Side-chain swaps in a nanobody designed against a TusA family sulfurtransferase

The starting design was a 123-residue nanobody (VHH) that sat against a largely helical face of a sulfurtransferase TusA family protein from Sphingomonadales. All structures and binding effects described here came from computation rather than experiment. Residues are numbered sequentially along each chain, not by an antibody scheme.

Target: MNGGESLVDARGLLCPWPVLRLCRAAREMASAGAIRILADDPAAGREIAQLCVERGWKFAPDQAETDAFIVVIG

Starting design: QVQLQESGGGLVQAGGSLRLSCTTSGLIGPNTILSWFRQAPGEEREFVGAIDWRYGRTDYADSVKGRFTISRDNAKNTFYLQMNSLKTEDTAVYYCAAQRYNPPTGSLEPDYWGQGTQVTVSS

Structure prediction before any mutation:
């Protein structure tokens, strides 16, 4: 299966850890792709969205999961 | 400039324990993240764990969680990696590193690195 979607599970972690885990996953991608990140710190969605604006990455909440976000790189 | 120096590496038997130290100097601020990475021969450098300077909160790679613990002593400008239940696959050069966390911007990688200390776990 060739989804190209990586999973980052940062549930139970307070900031800054969700954003930093996302950044490490992004660095490890060799090319364009999507990252699904799970984070339940109330501030995590805002910080992830802000990072995506700064980096030019696409950002969307997962419609089916309140603590899940999709980040598309490249 | 921030300077980082590791110490405490060596040879240890599998199942054993070892504690690494990283002494920091220079401009350490409250938004500083201190991290441990490791690199085995022929491999890319991999994240081990991190601690934030302000609150002492930690994060760990899944491969070491439950076996490794990071702590800090702000009065001594030092943070530590306590490694328990060591396995031969933990053999690597261990690096301490520092970065600043300033959302929404920030580095994807640490800004400052130590020179590394060898840890060898024998079977």
């Amino acid at each position: 299966m060739n989804g190209g979607e990586s999973l980052v599970d940062a549930r139970g972690l307070l900031c800054p850890w969700p954003v930093l885990r996302l950044c490490r996953a992004a660095r490890e991608m060799a090319s364009a792709g999507a990252i699904r990140i799970l984070a339940d710190d109330p501030a995590a969605g805002r910080e992830i969205a802000q990072l995506c604006v700064e980096r030019g990455w696409k950002f969307a909440p997962d419609q089916a999961e309140t603590d899940a976000f999709i980040v598309v790189i490249g | 400039q921030v300077q980082l120096q590791e110490s405490g590496g060596g040879l240890v038997q599998a199942g054993g324990s070892l504690r690494l130290s990283c002494t920091t100097s220079g401009l350490i601020g409250p938004n500083t993240i201190l991290s441990w990475f490791r690199q085995a021969p022929g491999e890319e450098r991999e994240f081990v764990g991190a601690i934030d300077w302000r609150y002492g909160r930690t994060d760990y790679a899944d491969s070491v969680k439950g076996r490794f613990t990071i702590s800090r002593d702000n009065a001594k400008n030092t943070f530590y990696l306590q490694m328990n239940s060591l396995k031969t696959e933990d053999t690597a050069v261990y690096y301490c590193a520092a970065q600043r966390y300033n959302p929404p911007t920030g580095s994807l990688e640490p800004d400052y690195w130590g020179q590394g200390t060898q840890v060898t776990v024998s079977s």

The binder's Ile33, in CDR1, and several CDR2 residues gathered around target Trp17. Binder Asp59 formed salt bridges with target Arg21 and Arg24, and framework Phe47 also lay against that Arg24. CDR3 stretched across the target's Pro16, Val19, Leu20 and Cys23 and along its helix from Glu47 to Arg55, with binder Glu109 pairing with target Arg27. Each candidate was made from, and compared with, the baseline, meaning the best design up to that point.

The first candidate carried R57N in CDR2, where the arginine had touched target Leu14 and Trp17 and hydrogen-bonded to the backbone of Cys15. It ranked worse. Asparagine kept only the Trp17 contact, probably being too short to reach the others.

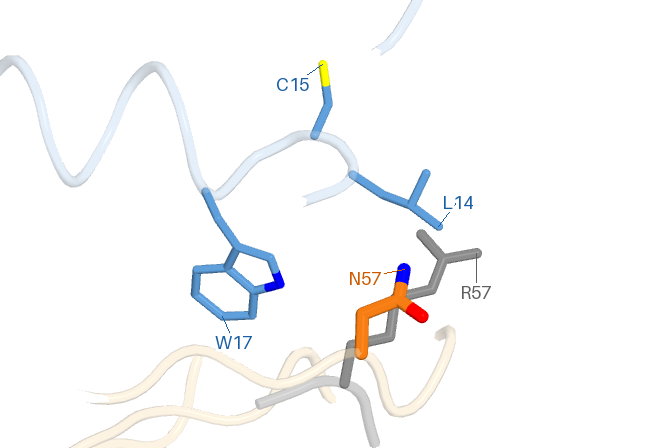
R57N beside target Leu14, Cys15 and Trp17, with the old side chain gray, the new one orange and target residues blue. Each close-up shows one of several predicted models, with close polar atoms joined by dashes; the text follows the consensus of the predictions, so the two can differ.

P103I replaced a CDR3 proline that rested on target Glu47. The ranking was about level, and the baseline stayed. Isoleucine met target Val19 and Gln50 instead, apparently an even trade.

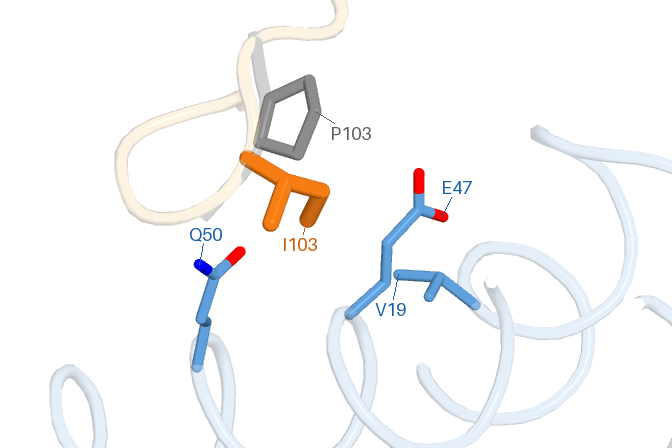
P103I with target Val19, Glu47 and Gln50.

R57M again replaced the arginine spanning target Leu14, Cys15 and Trp17. This candidate ranked far worse and could not be placed reliably on the target. Methionine is long but cannot donate a side-chain hydrogen bond, which suggested that length alone was insufficient.

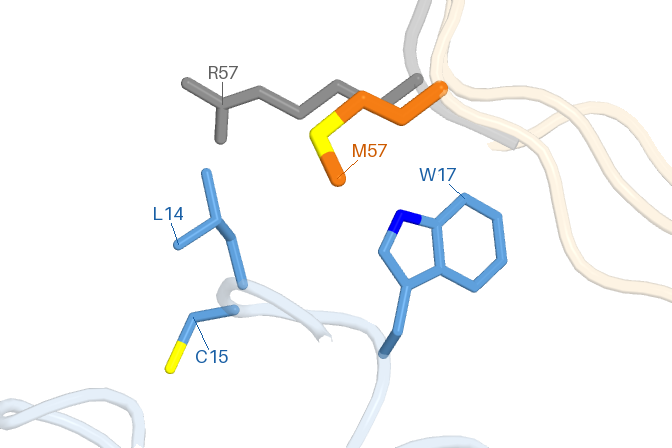
R57M with target Leu14, Cys15 and Trp17.

R57P put proline in place of the same arginine and its bond to the target's Cys15 backbone. It ranked worse, with an uncertain binding position. Proline likewise could not supply that bond, and it may have strained the loop.

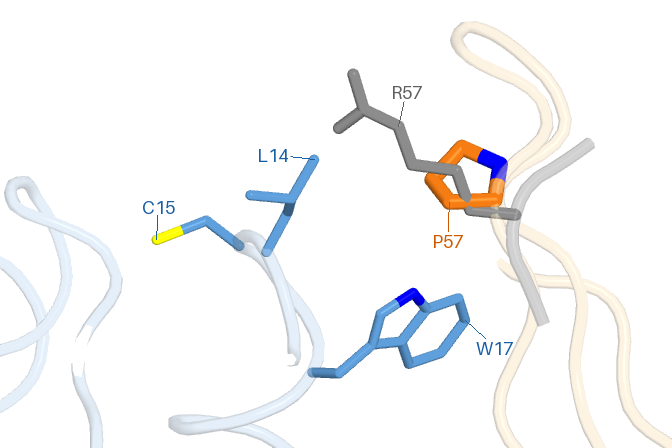
R57P with target Leu14, Cys15 and Trp17.

D52G removed a CDR2 side chain that leaned on target Trp17. The design ranked worse. Glycine only grazed the tryptophan, presumably leaving part of its broad ring uncovered.

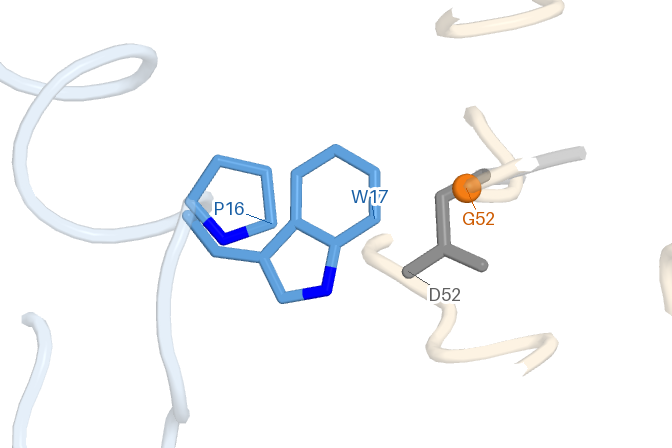
D52G with target Pro16 and Trp17.

Y101E changed the CDR3 tyrosine that covered target Pro16, Val19 and Leu20 and hydrogen-bonded to Glu47. It ranked far worse, and no dependable arrangement of the complex emerged. A negative charge was likely a poor match for a nonpolar patch bordered by another glutamate.

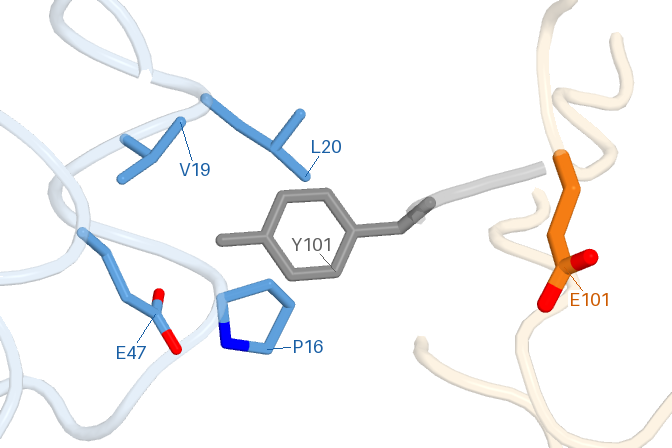
Y101E, laid onto the earlier design's pose, with target Pro16, Val19, Leu20 and Glu47.

Y101F/T105G removed that tyrosine's hydroxyl, the partner of target Glu47, along with a CDR3 threonine that touched target Glu54. The pair ranked worse. Phenylalanine still covered the nonpolar patch but lost the hydrogen bond, while Gly105 bonded to target Glu54 through its backbone. The missing hydroxyl was a plausible cause, though the swaps were not separated.

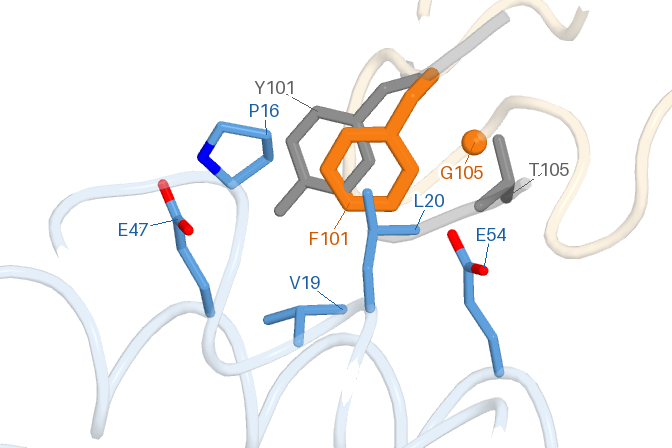
Y101F/T105G with target Pro16, Val19, Leu20, Glu47 and Glu54.

Y101M exchanged the same ring, spread over target Pro16, Val19 and Leu20, for a flexible chain. This ranked worse too. Methionine reached only Leu20 and made no bond to Glu47, so nonpolar character by itself seemed inadequate.

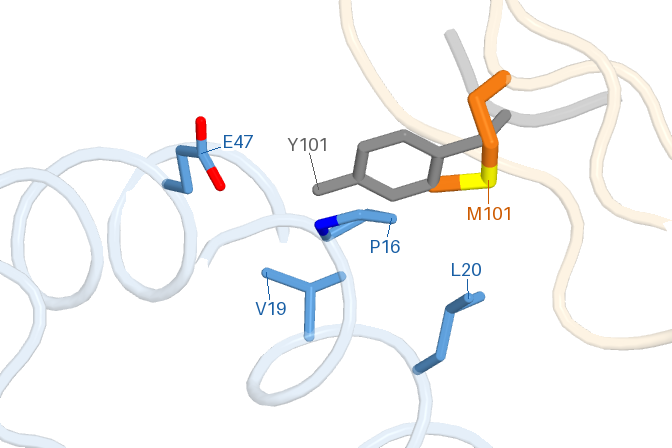
Y101M with target Pro16, Val19, Leu20 and Glu47.

G106L/S107Y enlarged neighboring CDR3 residues: the glycine's backbone had hydrogen-bonded to target Arg55, which the serine brushed. The candidate ranked worse and its placement was unreliable. The added bulk may have crowded the loop, but neither swap could be blamed individually.

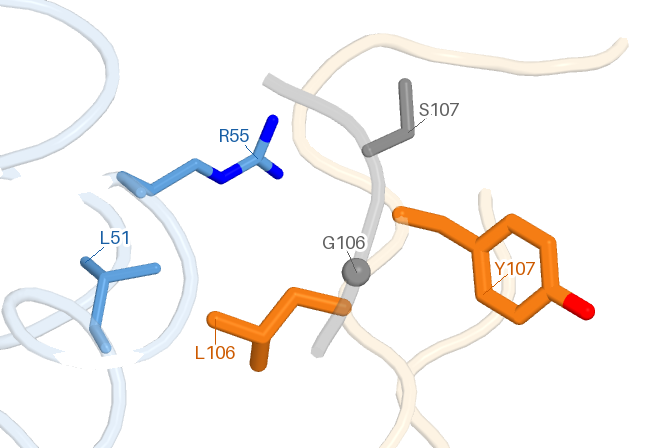
G106L/S107Y, laid onto the earlier design's pose, with target Leu51 and Arg55.

P104Q/L108E altered a CDR3 proline lying against target Gln50 and a leucine against target Cys23. It ranked worse. Gln104 merely skimmed target Gln50, Leu51 and Glu54, Glu108 made only faint contact with Arg27, and binder Gly106 lost its bond to Arg55. Trading both nonpolar side chains for polar ones probably loosened the loop's fit.

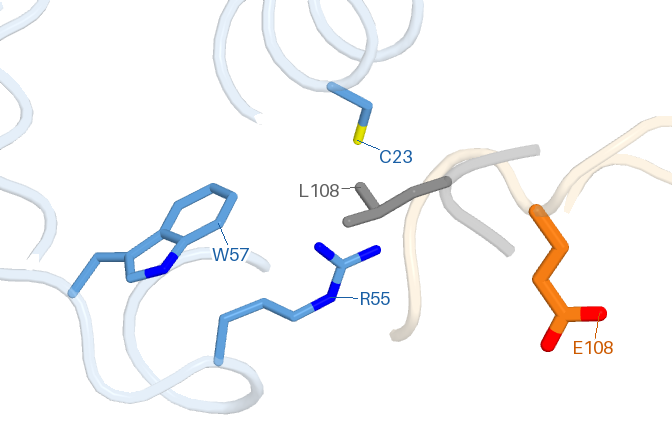
L108E with target Cys23, Arg55 and Trp57.

D52L swapped the aspartate against target Trp17 for a nonpolar residue of similar size. The ranking hardly moved, and the baseline was kept. Leucine held the Trp17 contact, although binder Tyr101 slipped off target Val19 and Leu20. Taken with the glycine result, this suggested that filling the space mattered more than charge.

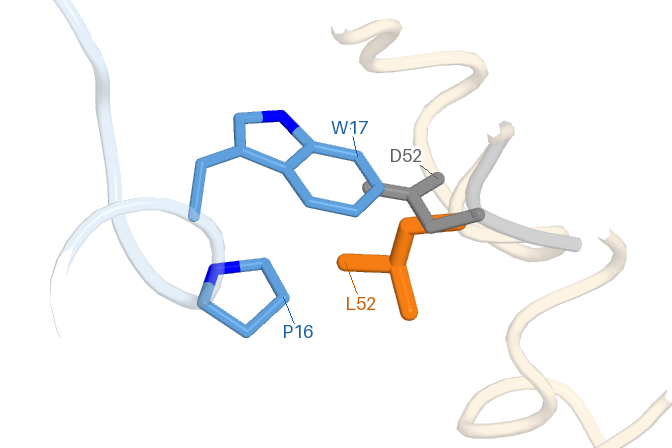
D52L with target Pro16 and Trp17.

P104A trimmed the proline that met target Gln50. This candidate ranked better and became the baseline. Alanine itself only brushed target Gln50 and Glu54, but binder Tyr101 now pressed against Glu47 and binder Leu108 reached Leu20. A small residue without proline's constraint may have let the rest of CDR3 settle closer.

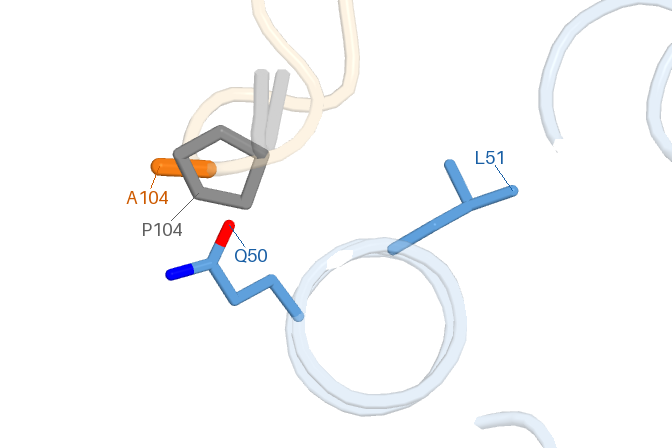
P104A with target Gln50 and Leu51.

I51M/P103S combined a swap at a CDR2 isoleucine that grazed target Trp17 with one at the proline on target Glu47. It ranked far worse, leaving the binder's position in doubt. Serine offered less nonpolar surface and methionine might have disturbed CDR2, but the cause remained unresolved.

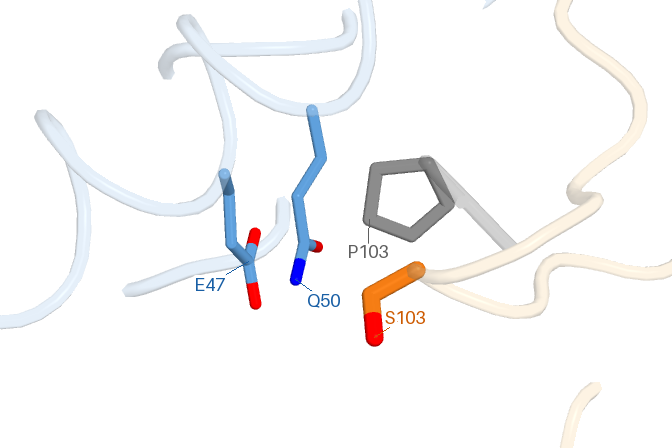
P103S with target Glu47 and Gln50.

R57N/G106L changed the arginine that reached target Leu14, Cys15 and Trp17, and the glycine bonded to target Arg55. The pair ranked better, and both swaps joined Ala104 in the baseline. Asn57 had little contact with Trp17, whereas Leu106 lay against target Cys23 and kept the backbone bond to Arg55. Binder Pro103 gained target Gln50, and binder Leu108 shifted from target Leu20 and Leu51 to Arg55 and Trp57. The repacked CDR3 was a plausible explanation, since R57N alone had ranked worse earlier. However, G106L was never tested alone, and both swaps now had Ala104 for company, so neither could be given sole credit.

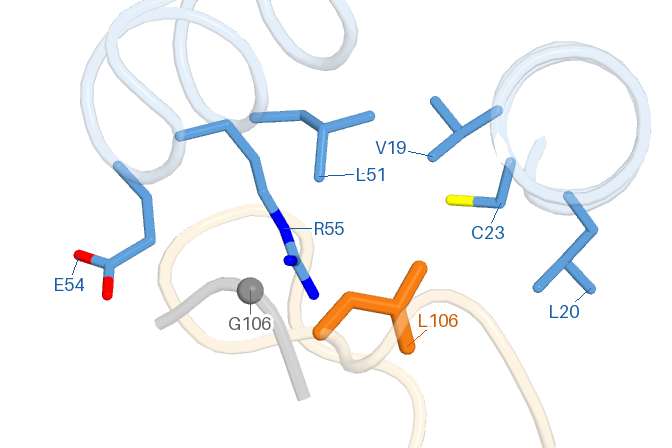
G106L with target Val19, Leu20, Cys23, Leu51, Glu54 and Arg55.

P103I returned on this background, where the proline touched target Glu47 and Gln50 and shared a backbone hydrogen bond with Leu51. It ranked better and was adopted. Isoleucine lay against all three, without that bond. Binder Phe37 gained target Arg24, the backbone of binder Tyr60 bonded to Arg21, and binder Leu108 reached Ala26, while binder Ile33 left Pro16. Because the same swap had been neutral before, its value probably depended on the intervening changes.

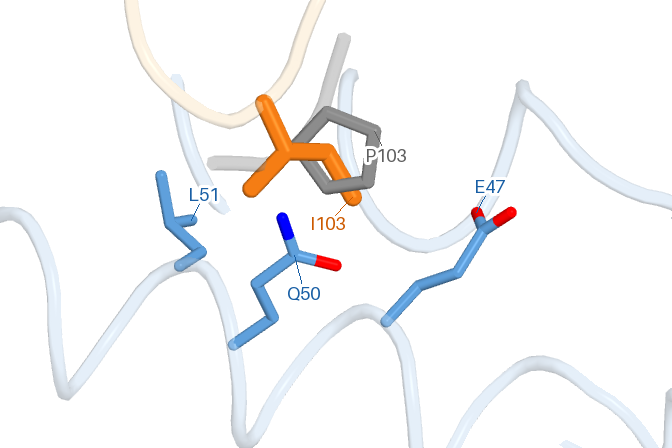
P103I with target Glu47, Gln50 and Leu51.

P30S/L34I changed CDR1 residues that had no lasting contact with the target. The candidate ranked about the same and was not kept. The new residues also stayed clear of the target, consistent with the lack of effect.

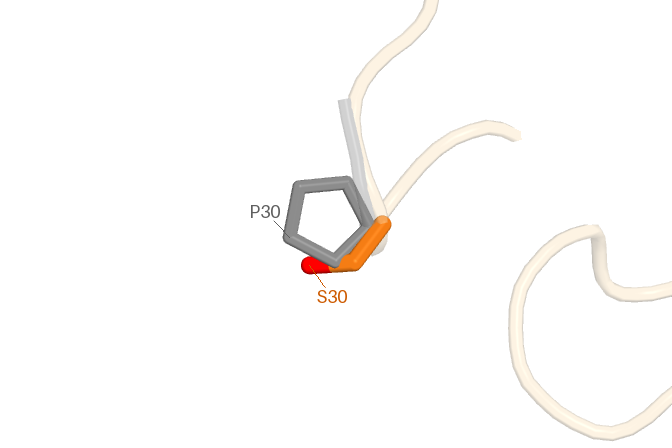
P30S, with no target residue near enough to be drawn.

S107N replaced a CDR3 serine that lightly touched target Cys23. Again the ranking was essentially unchanged, as was the baseline. Asparagine found no consistent partner, suggesting that the serine's contact had contributed little.

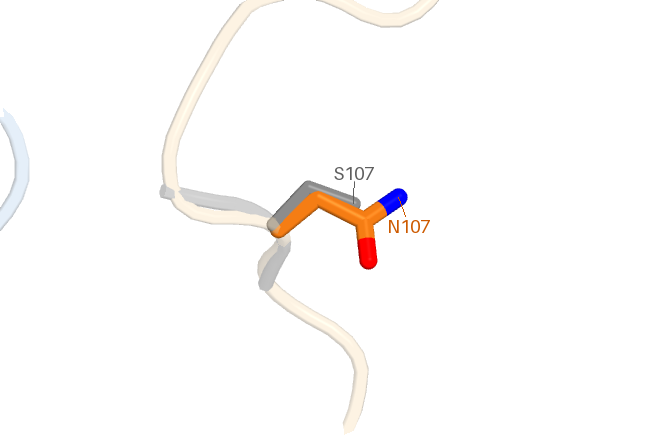
S107N, with no target residue close enough to show.

L108I moved the branch point of a leucine nestled among target Cys23, Ala26, Arg27, Arg55 and Trp57. It ranked far worse. Isoleucine lost Ala26 and Trp57, and binder Phe37 came away from target Arg24. Branching nearer the backbone likely kept the side chain from filling this site, despite its identical composition.

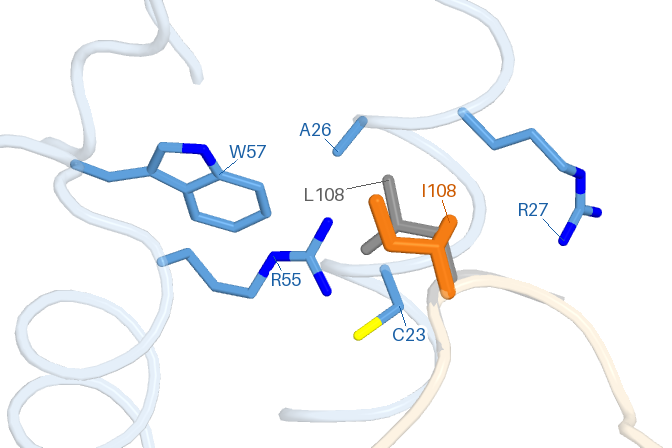
L108I with target Cys23, Ala26, Arg27, Arg55 and Trp57.

The best design overall was therefore R57N/P103I/P104A/G106L. It ranked far better than the start, and its interface was predicted with confidence.

Final design: QVQLQESGGGLVQAGGSLRLSCTTSGLIGPNTILSWFRQAPGEEREFVGAIDWRYGNTDYADSVKGRFTISRDNAKNTFYLQMNSLKTEDTAVYYCAAQRYNIATLSLEPDYWGQGTQVTVSS

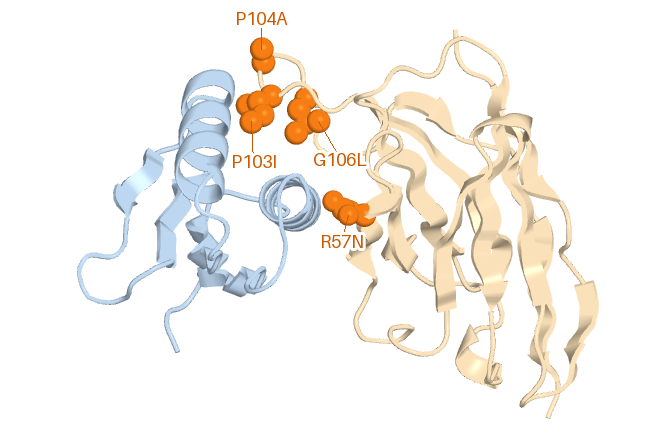
The final complex, with the target pale blue, the binder pale orange and side chains that differ from the start as orange spheres.

The predictions favored a binder whose CDR3 fitted closely against the target's helices. Tyrosine at binder position 101 both covered target Pro16, Val19 and Leu20 and bonded to Glu47, while leucine at 108 filled the site between target Cys23, Ala26 and Trp57. A small alanine at 104 was preferred and, in its company, the best design placed Leu106 on target Leu20 and Cys23 and Ile103 along target Glu47, Gln50 and Leu51. Target Trp17 appeared to need side-chain cover from binder position 52, either aspartate or leucine. The salt bridges from binder Asp59 and Glu109 to target Arg21, Arg24 and Arg27 persisted, though they were never tested by a swap.

The predictions argued against glutamate or methionine at binder position 101, isoleucine at 108, glycine at 52, and methionine or proline at 57, where asparagine was favored only alongside Ala104 and Leu106. They also disfavored the pairs Y101F/T105G, G106L/S107Y, P104Q/L108E and I51M/P103S, without identifying which member was responsible.